The target is an acyl carrier protein from Actinomycetes, a type of small protein that carries growing acyl chains between enzymes. The binder, a nanobody, sits on a mostly helical site and the adjoining loop, where hydrophobic side chains mix with acidic ones.

Target sequence: MTSSAVPSPADVRSRTRDALRQRLGPLDTVPDETPLPDALGPRYDSLTALECIGLVEAEFGIEVDFIEHDVRHAFRSIAAITGFVHDLLEDQASLRAHR

Starting nanobody: EVQLVESGGGLVQPGGSLRLSCAASGFTLDSSYYIHWVRRAPGKGEELVARINLGTGRTYYADSVKGRFTISADISKNTAYLQMNSLRVEDTAVYYCARWPGSLGGLPPGTPIFHWGQGTLVTVSS

Modelled complex:
């Protein structure tokens, strides 16, 4: 990640998949839009979901606000995570640009 | 071997206090990690109760415990704590301590990324 630019949505997606693979294993058969609980079944429990948030935080250097409903929505699928992370990084970059 | 061992749980009356400990072994609590306290109440899923970024000292608390619980760490004792004050019946749960990474450095294949303790039971009952 460069200090002056937010990664593209495609880059965020790719890095998200790489980070999640470390906990979830291969994801090549998991479509971006499919809810992770549906794609992975019982193996995707509440502990697994929490750990996936931690992986994304560590990959992108962000801290997620753990308001349960907001987090469940934001982390429901790879597409949702990608959008959430990209929006957060854009917001952070916008704040730095106005200082 | 990385281990986290929780202790300090027990039976306490509403309004009481308990201090939970999370003793780490096999690694040093340092700026590389977050420590989380997660609880599981009967019939419910896991809830993140509190966490601390050991690198910055920044903390997070669930709304349900804010103002009543305090997470801390004592690096010299390699131990994290959860001070629980003004306990309520709804705080009854098994409390787990967990280590989360601050960065996904180049870990060898098969190396565990997250580590969890076995849990300690807190029962709040009159």
């Amino acid at each position: 990640m460069t200090s002056s630019a937010v990664p593209s949505p495609a880059d965020v997606r790719s890095r998200t998949r790489d980070a999640l693979r470390q906990r979830l294993g291969p994801l090549d058969t998991v479509p971006d839009e499919t809810p992770l609980p549906d794609a992975l079944g019982p193996r995707y429990d509440s502990l697994t979901a929490l750990e996936c948030i931690g992986l994304v935080e560590a990959e992108f250097g962000i801290e997620v606000d753990f308001i349960e409903h907001d987090v469940r929505h934001a982390f429901r699928s790879i597409a949702a995570i990608t959008g959430f992370v990209h929006d957060l990084l854009e917001d952070q970059a916008s704040l730095r640009a106005h200082r | 071997e990385v281990q986290l061992v929780e202790s300090g749980g027990g039976l306490v009356q509403p309004g009481g206090s308990l201090r939970l400990s999370c003793a780490a072994s096999g690694f040093t609590l340092d700026s590389s990690y977050y420590i989380h306290w997660v609880r599981r109440a009967p019939g419910k899923g896991e809830e993140l109760v509190a966490r601390i970024n050991l690198g910055t000292g920044r903390t997070y608390y669930a709304d349900s415990v804010k103002g009543r619980f305090t997470i801390s760490a004592d690096i010299s004792k390699n131990t994290a704590y959860l001070q629980m004050n003004s306990l309520r019946v709804e705080d009854t749960a098994v409390y787990y301590c967990a280590r989360w990474p601050g960065s996904l450095g180049g870990l060898p294949p098969g190396t565990p990324i997250f580590h969890w303790g076995q849990g300690t039971l807190v029962t709040v009952s009159s």

All structures and binding effects here are computed predictions, not experimental measurements. Residues are numbered sequentially along each chain, without an antibody scheme.

At the start, the binder's CDR3 residues W100, L104, I113 and F114 cover the target helix around L50, E51, G54, L55 and A58. Binder Y34, R51, N53, R58 and Y60 face target E57 and the loop from E63 to F66. Each variant is made from, and compared with, the parent, meaning the best design so far.

Problem: What does F114->E, in the binder's CDR3, do?

Solution: It is predicted to weaken binding greatly. F114 rests against target E51, G54 and L55, whereas the variant has no reliable pose. Glutamate probably fails to cover this patch and brings a negative charge close to E51. The parent stays.

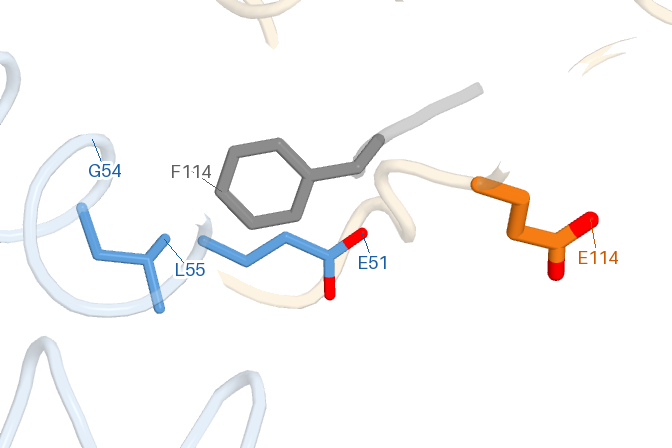
F114->E laid onto the parent's pose, with the old side chain gray, the new one orange, and target E51, G54 and L55 blue. In every panel, a dashed line is a polar contact in that particular model; the description keeps to bonds found in a majority of the models.

Problem: How does a positive charge at that position, F114->K, fare?

Solution: It ranks far lower, and its placement on the target is uncertain. Lysine could in principle pair with target E51, so the failure of both charges suggests that losing the ring matters more than the sign of the charge.

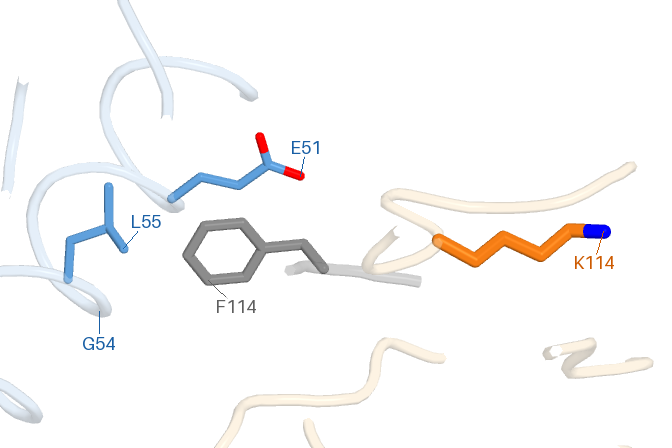
F114->K laid onto the parent's pose, beside target E51, G54 and L55.

Problem: What follows from combining R58->K in CDR2 with L104->P in CDR3?

Solution: The variant is predicted to bind worse. Lysine keeps the salt bridge to target E63. Leucine's contacts with target A19, L55, A58 and E59 give way to a proline contact with G61, and binder I113 loses target Q22. The lost packing is the likelier cause, though this pair cannot separate the substitutions.

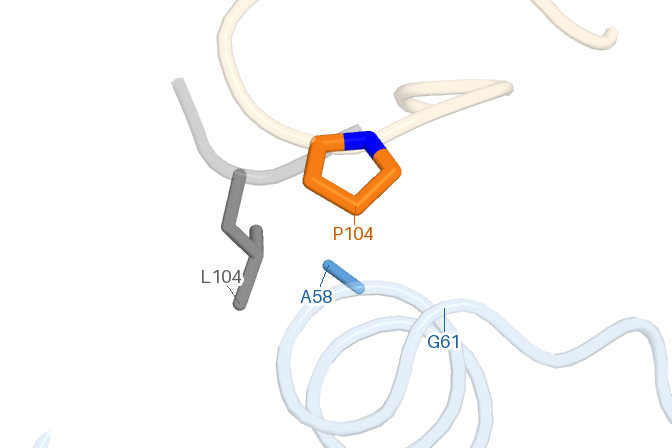
L104->P near target A58 and G61, with the parent laid onto the variant's pose.

Problem: How does F114->M, a flexible hydrophobic substitution in CDR3, compare?

Solution: Predicted binding is much weaker. No dependable pose emerges to replace the ring's contacts with target E51, G54 and L55. Hydrophobicity alone seems insufficient: glycine leaves a shallow spot on a helix, which a flat, rigid ring may cover better.

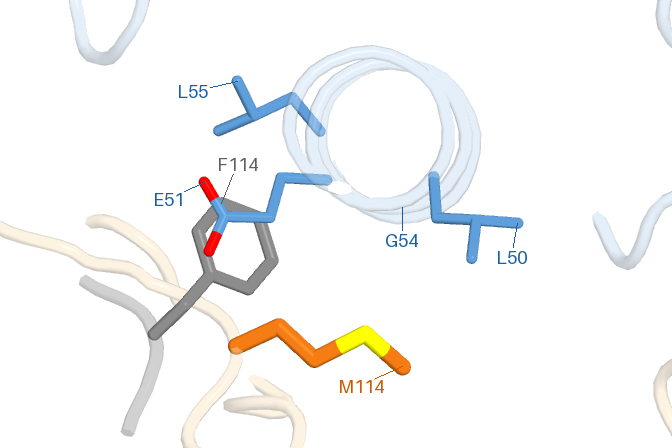
F114->M with target L50, E51, G54 and L55.

Problem: What happens with L104->P alone?

Solution: This ranks lower. Proline again meets target G61 in place of the leucine's broad patch, while binder I113 loses target Q22 and binder E46 loses its hydrogen bond to target S46. Proline is thus enough to cause a setback, perhaps because it has less reach and constrains the CDR3 backbone.

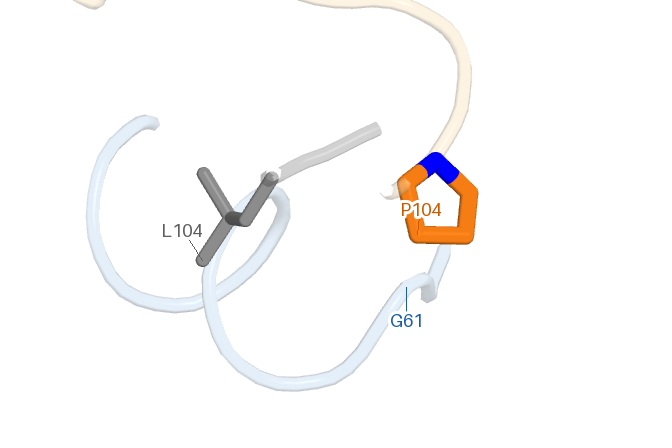
L104->P beside target G61, with the parent laid onto the variant's pose.

Problem: What is the effect of R51->I in CDR2?

Solution: The variant is predicted to bind far worse. R51 forms a salt bridge with target E57 and a hydrogen bond to the backbone of target V64. The isoleucine side chain can supply neither, which probably explains why the complex is no longer modelled with confidence.

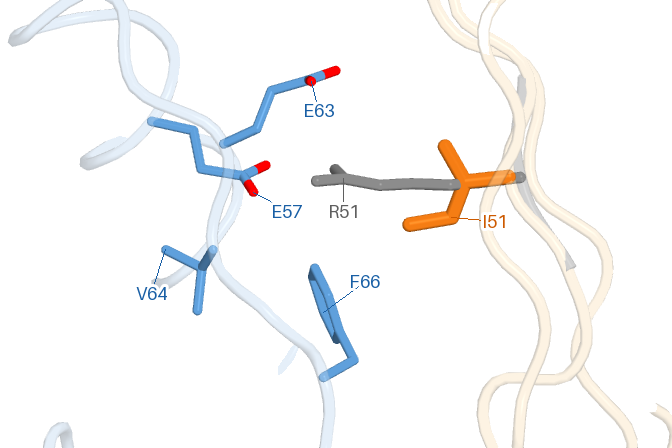
R51->I laid onto the parent's pose, among target E57, E63, V64 and F66.

Problem: Where does F114->H, with a different aromatic ring, rank?

Solution: It ranks far lower, with no well-defined binding position. Histidine is flat, but smaller and more polar than phenylalanine. The patch at target E51, G54 and L55 appears to favor a ring that is also nonpolar.

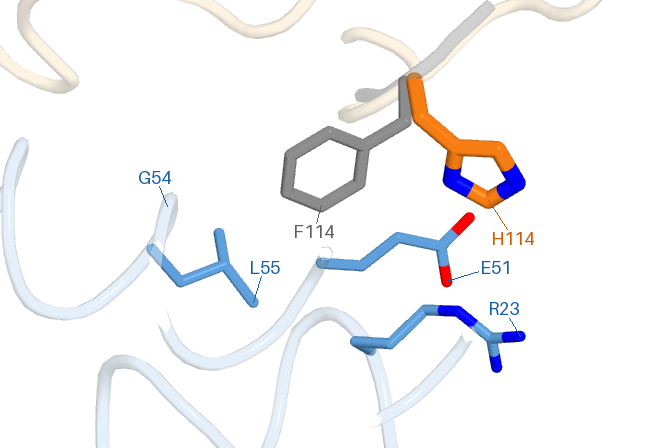
F114->H with target R23, E51, G54 and L55.

Problem: What do T56->S in CDR2 and G105->A in CDR3 do together?

Solution: They are predicted to strengthen binding, and the variant becomes the parent. Neither position touches the target consistently, before or after, so the contacts do not explain the gain. Alanine might steady the loop next to binder L104, but neither substitution can be credited separately.

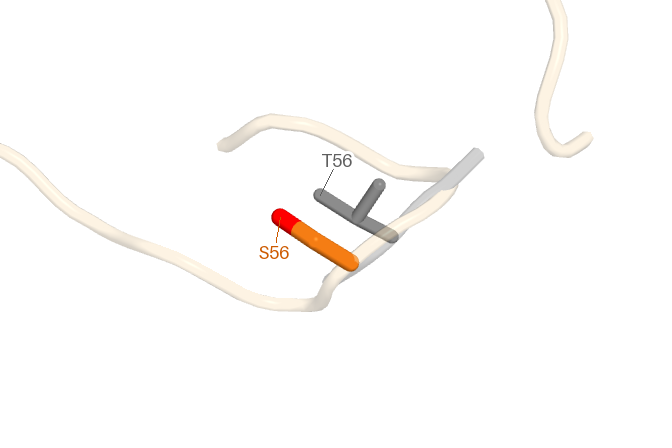
T56->S, with no target residue close enough to be drawn.

Problem: How does the binder respond to R51->W in CDR2 with L104->F in CDR3?

Solution: It is predicted to bind much worse and cannot be placed reliably. In the parent, R51 engages target E57, V64 and F66, while L104 lies against target L55, A58 and E59. Tryptophan removes the charge facing E57, and either ring might crowd the interface, but their shares of the loss are unknown.

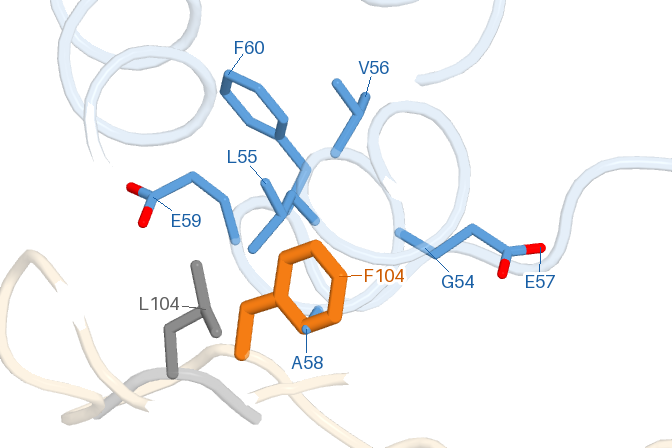
L104->F laid onto the parent's pose, along target residues G54 to F60.

Problem: What comes of Y34->M in CDR1 with F114->I in CDR3?

Solution: The pair ranks far lower. Methionine still touches target E63 but lacks tyrosine's hydrogen bond to it. Isoleucine keeps target E51 and gives up G54 and L55. Binder L104 also loses L55, although binder Y60 gains target I67. Poorer coverage of the helix would fit the other F114 substitutions, but Y34->M may contribute.

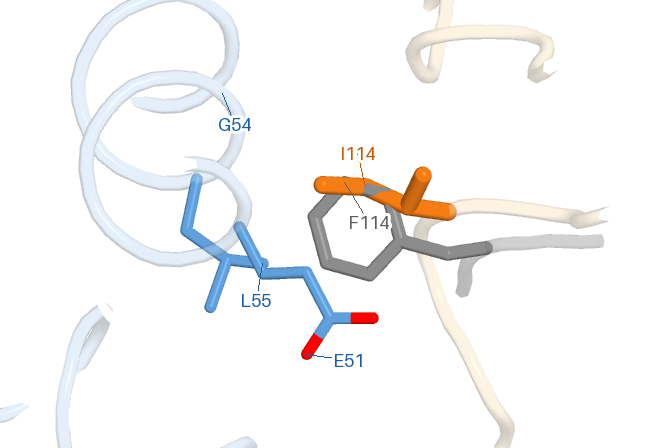
F114->I with target E51, G54 and L55.

Problem: What does S103->G in CDR3 do?

Solution: It is predicted to weaken binding. Both residues only graze target A58, and binder Y60 even gains a contact with target I67, so the contacts offer no clear reason. Glycine may make the loop more flexible and costlier to hold in its bound shape.

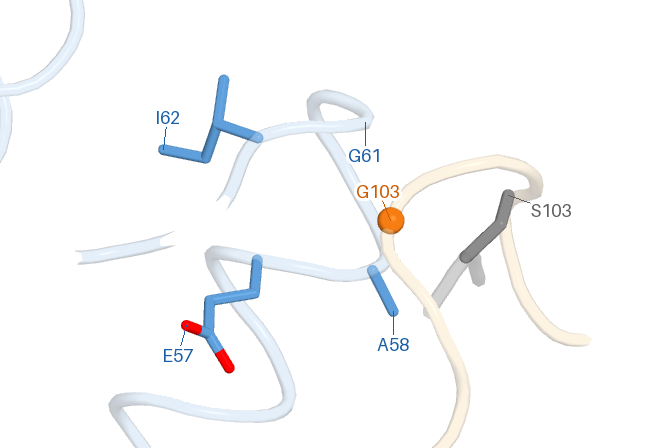
S103->G near target E57, A58, G61 and I62, with the parent laid onto the variant's pose.

Problem: How does R51->Y in CDR2 fare alongside S103->G?

Solution: This variant ranks far lower and has no trustworthy pose. Tyrosine can donate a hydrogen bond but cannot replace arginine's salt bridge to target E57. Since S103->G alone causes a smaller drop from the same parent, R51->Y probably adds to the loss.

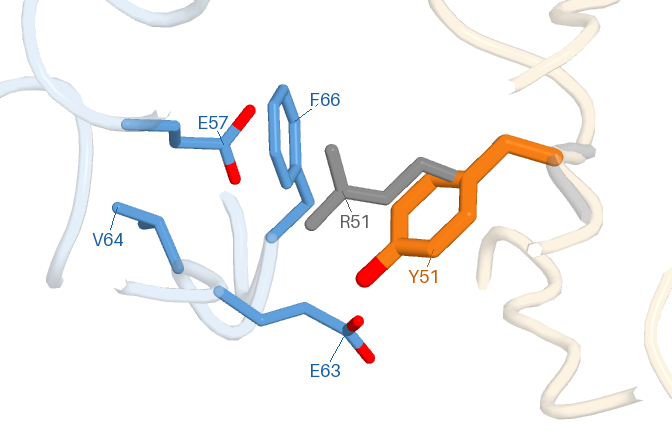
R51->Y laid onto the parent's pose, among target E57, E63, V64 and F66.

Problem: What happens when Y34->N in CDR1 accompanies R51->H in CDR2?

Solution: Predicted binding weakens sharply, and the binder's position becomes uncertain. Both new side chains are polar but shorter, and histidine is mostly uncharged at neutral pH. They may fail to reproduce the bonds of Y34 to target E63 and of R51 to target E57 and V64.

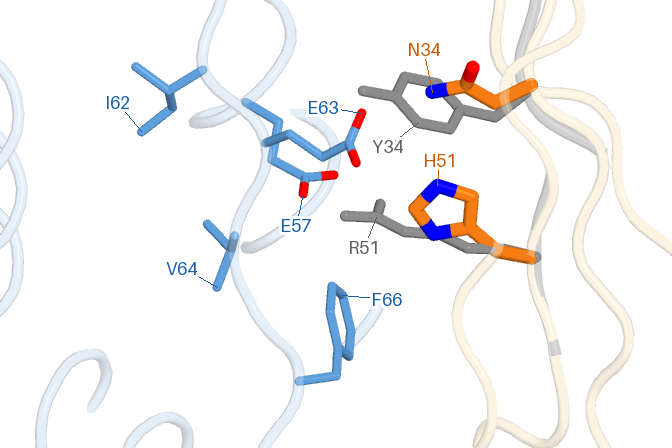
R51->H and Y34->N laid onto the parent's pose, with target E57, I62, E63, V64 and F66.

Problem: How does F114->K behave in the parent that carries S56 and A105?

Solution: Once more it is predicted to bind far worse, without a credible pose. The inherited substitutions apparently do not make up for removing the ring from target E51, G54 and L55.

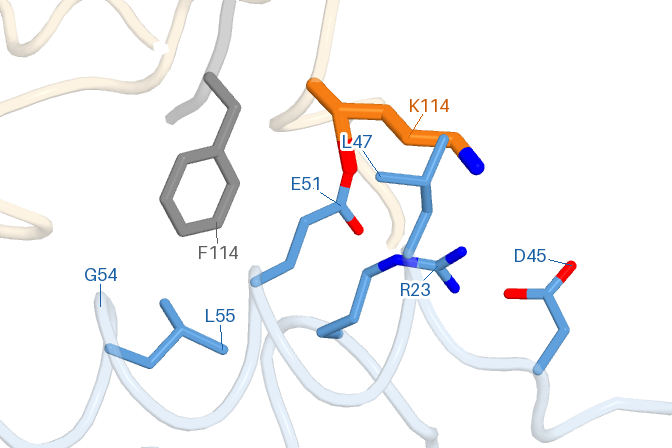
F114->K with target R23, D45, L47, E51, G54 and L55.

Problem: What is the effect of G102->I in CDR3?

Solution: The variant ranks higher and becomes the parent. Glycine only brushes target A58, and isoleucine brushes both E57 and A58. Such light contact hardly explains the gain. A branched side chain in place of glycine may restrict CDR3 to shapes that suit the helix.

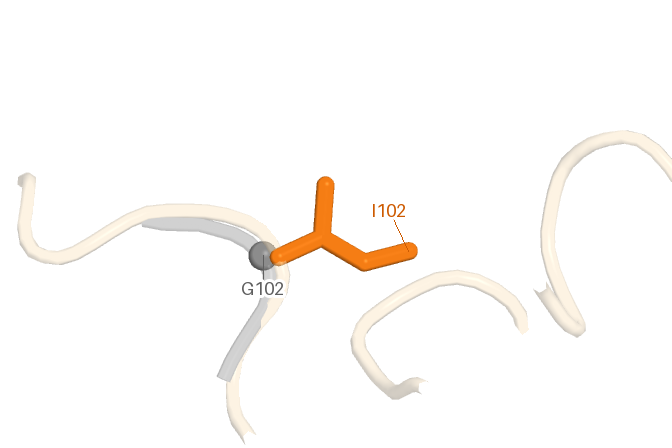
G102->I, with no target residue close enough to be drawn.

Problem: How does W100->F in CDR3 compare?

Solution: It is predicted to bind better and is carried forward into the parent. Phenylalanine lies against target L50, E51 and G54, just as tryptophan does. With the partners unchanged the reason is uncertain, but the smaller ring may settle more easily against the helix.

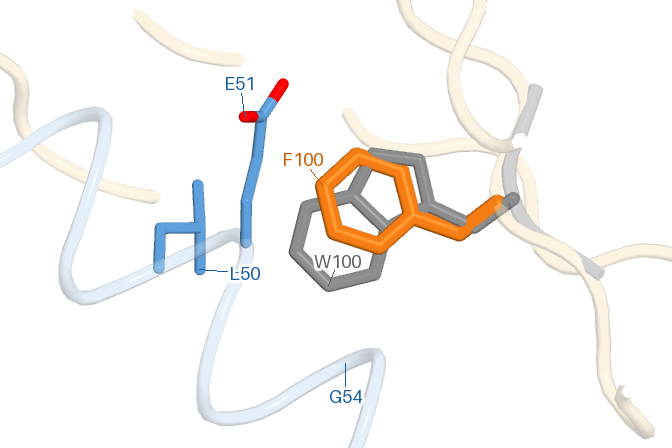
W100->F with target L50, E51 and G54.

Problem: What do S56->K and R58->L, both in CDR2, do together?

Solution: They are predicted to weaken binding. In this parent R58 forms salt bridges with target E63 and D65, whereas leucine scarcely reaches E63. Position 56 stays at the fringe of E63 as either serine or lysine. The likely reading is that the relocated positive charge cannot replace the bridges, though neither substitution is tested alone.

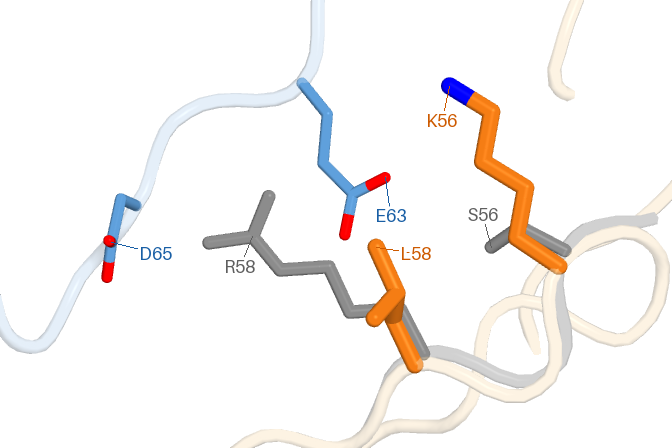
R58->L and S56->K with target E63 and D65.

Problem: Where does Y34->W in CDR1 rank?

Solution: It ranks about level with the parent, which is retained. Y34 by now rests on target E63 without its earlier hydrogen bond, and tryptophan does likewise. Binder V38 gains a contact with target L50, to no clear benefit. Either ring seems able to provide the packing at E63.

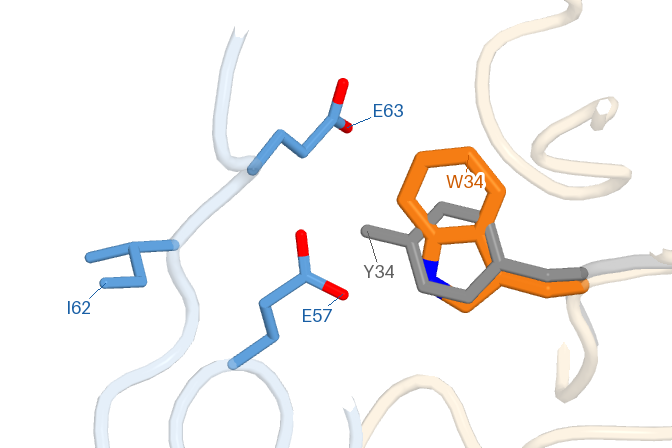
Y34->W with target E57, I62 and E63.

Problem: What follows from T28->S in CDR1 with L104->P in CDR3?

Solution: The variant is predicted to bind worse. Position 28 has no lasting target contact in either form. L104 touches target L55, A58 and E59 and makes a backbone-to-backbone hydrogen bond with A58. Proline, which has no backbone NH to donate, keeps only the packing against A58. Given its earlier effect alone, it is the probable cause.

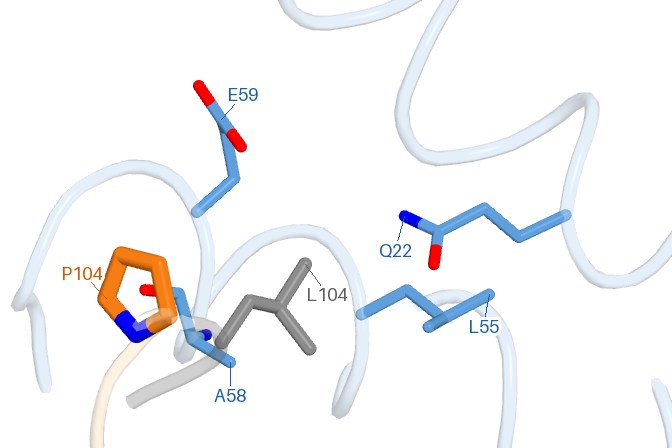
L104->P with target Q22, L55, A58 and E59.

The best design overall carries T56->S, W100->F, G102->I and G105->A, and it is predicted to bind far better than the starting nanobody, with a confidently modelled interface.

Final nanobody: EVQLVESGGGLVQPGGSLRLSCAASGFTLDSSYYIHWVRRAPGKGEELVARINLGSGRTYYADSVKGRFTISADISKNTAYLQMNSLRVEDTAVYYCARFPISLAGLPPGTPIFHWGQGTLVTVSS

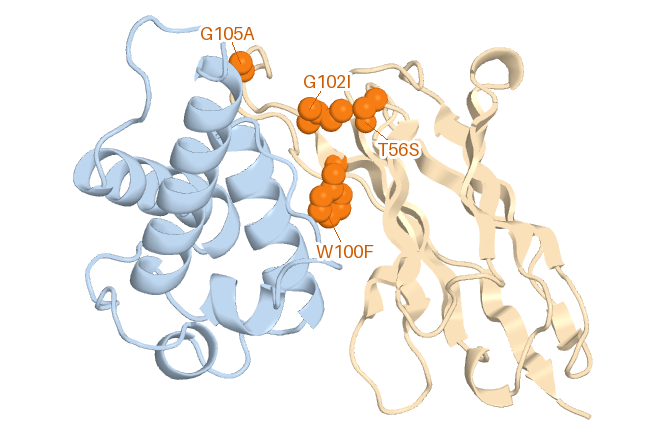
The whole final complex, with the target pale blue, the binder pale orange and the side chains that differ from the start as orange spheres.

Against this target, the predictions favor hydrophobic cover for the helix and positive charge for the acidic residues beside it. On the helix, they favor phenylalanine at binder position 114 against target E51 and L55, phenylalanine over tryptophan at 100 against L50, E51 and G54, and leucine at 104 against L55, A58 and E59. Toward the loop, they favor binder R51 for target E57 and the V64 backbone, probably a positive residue at 58 for E63 and D65, and tyrosine or tryptophan at 34. Binder H36, E46, L48, N53, Y60, I113 and W116 complete the modelled interface, but their preferences are untested.

The predictions disfavor replacing binder F114, even with methionine or histidine, removing the charge at 51, and putting proline at 104. They also lean against glycine in the middle of CDR3: replacing it at 102 ranks higher, as does replacing it at 105 together with T56->S, while introducing it at 103 ranks lower. A less flexible loop may therefore help even at positions that hardly meet the target.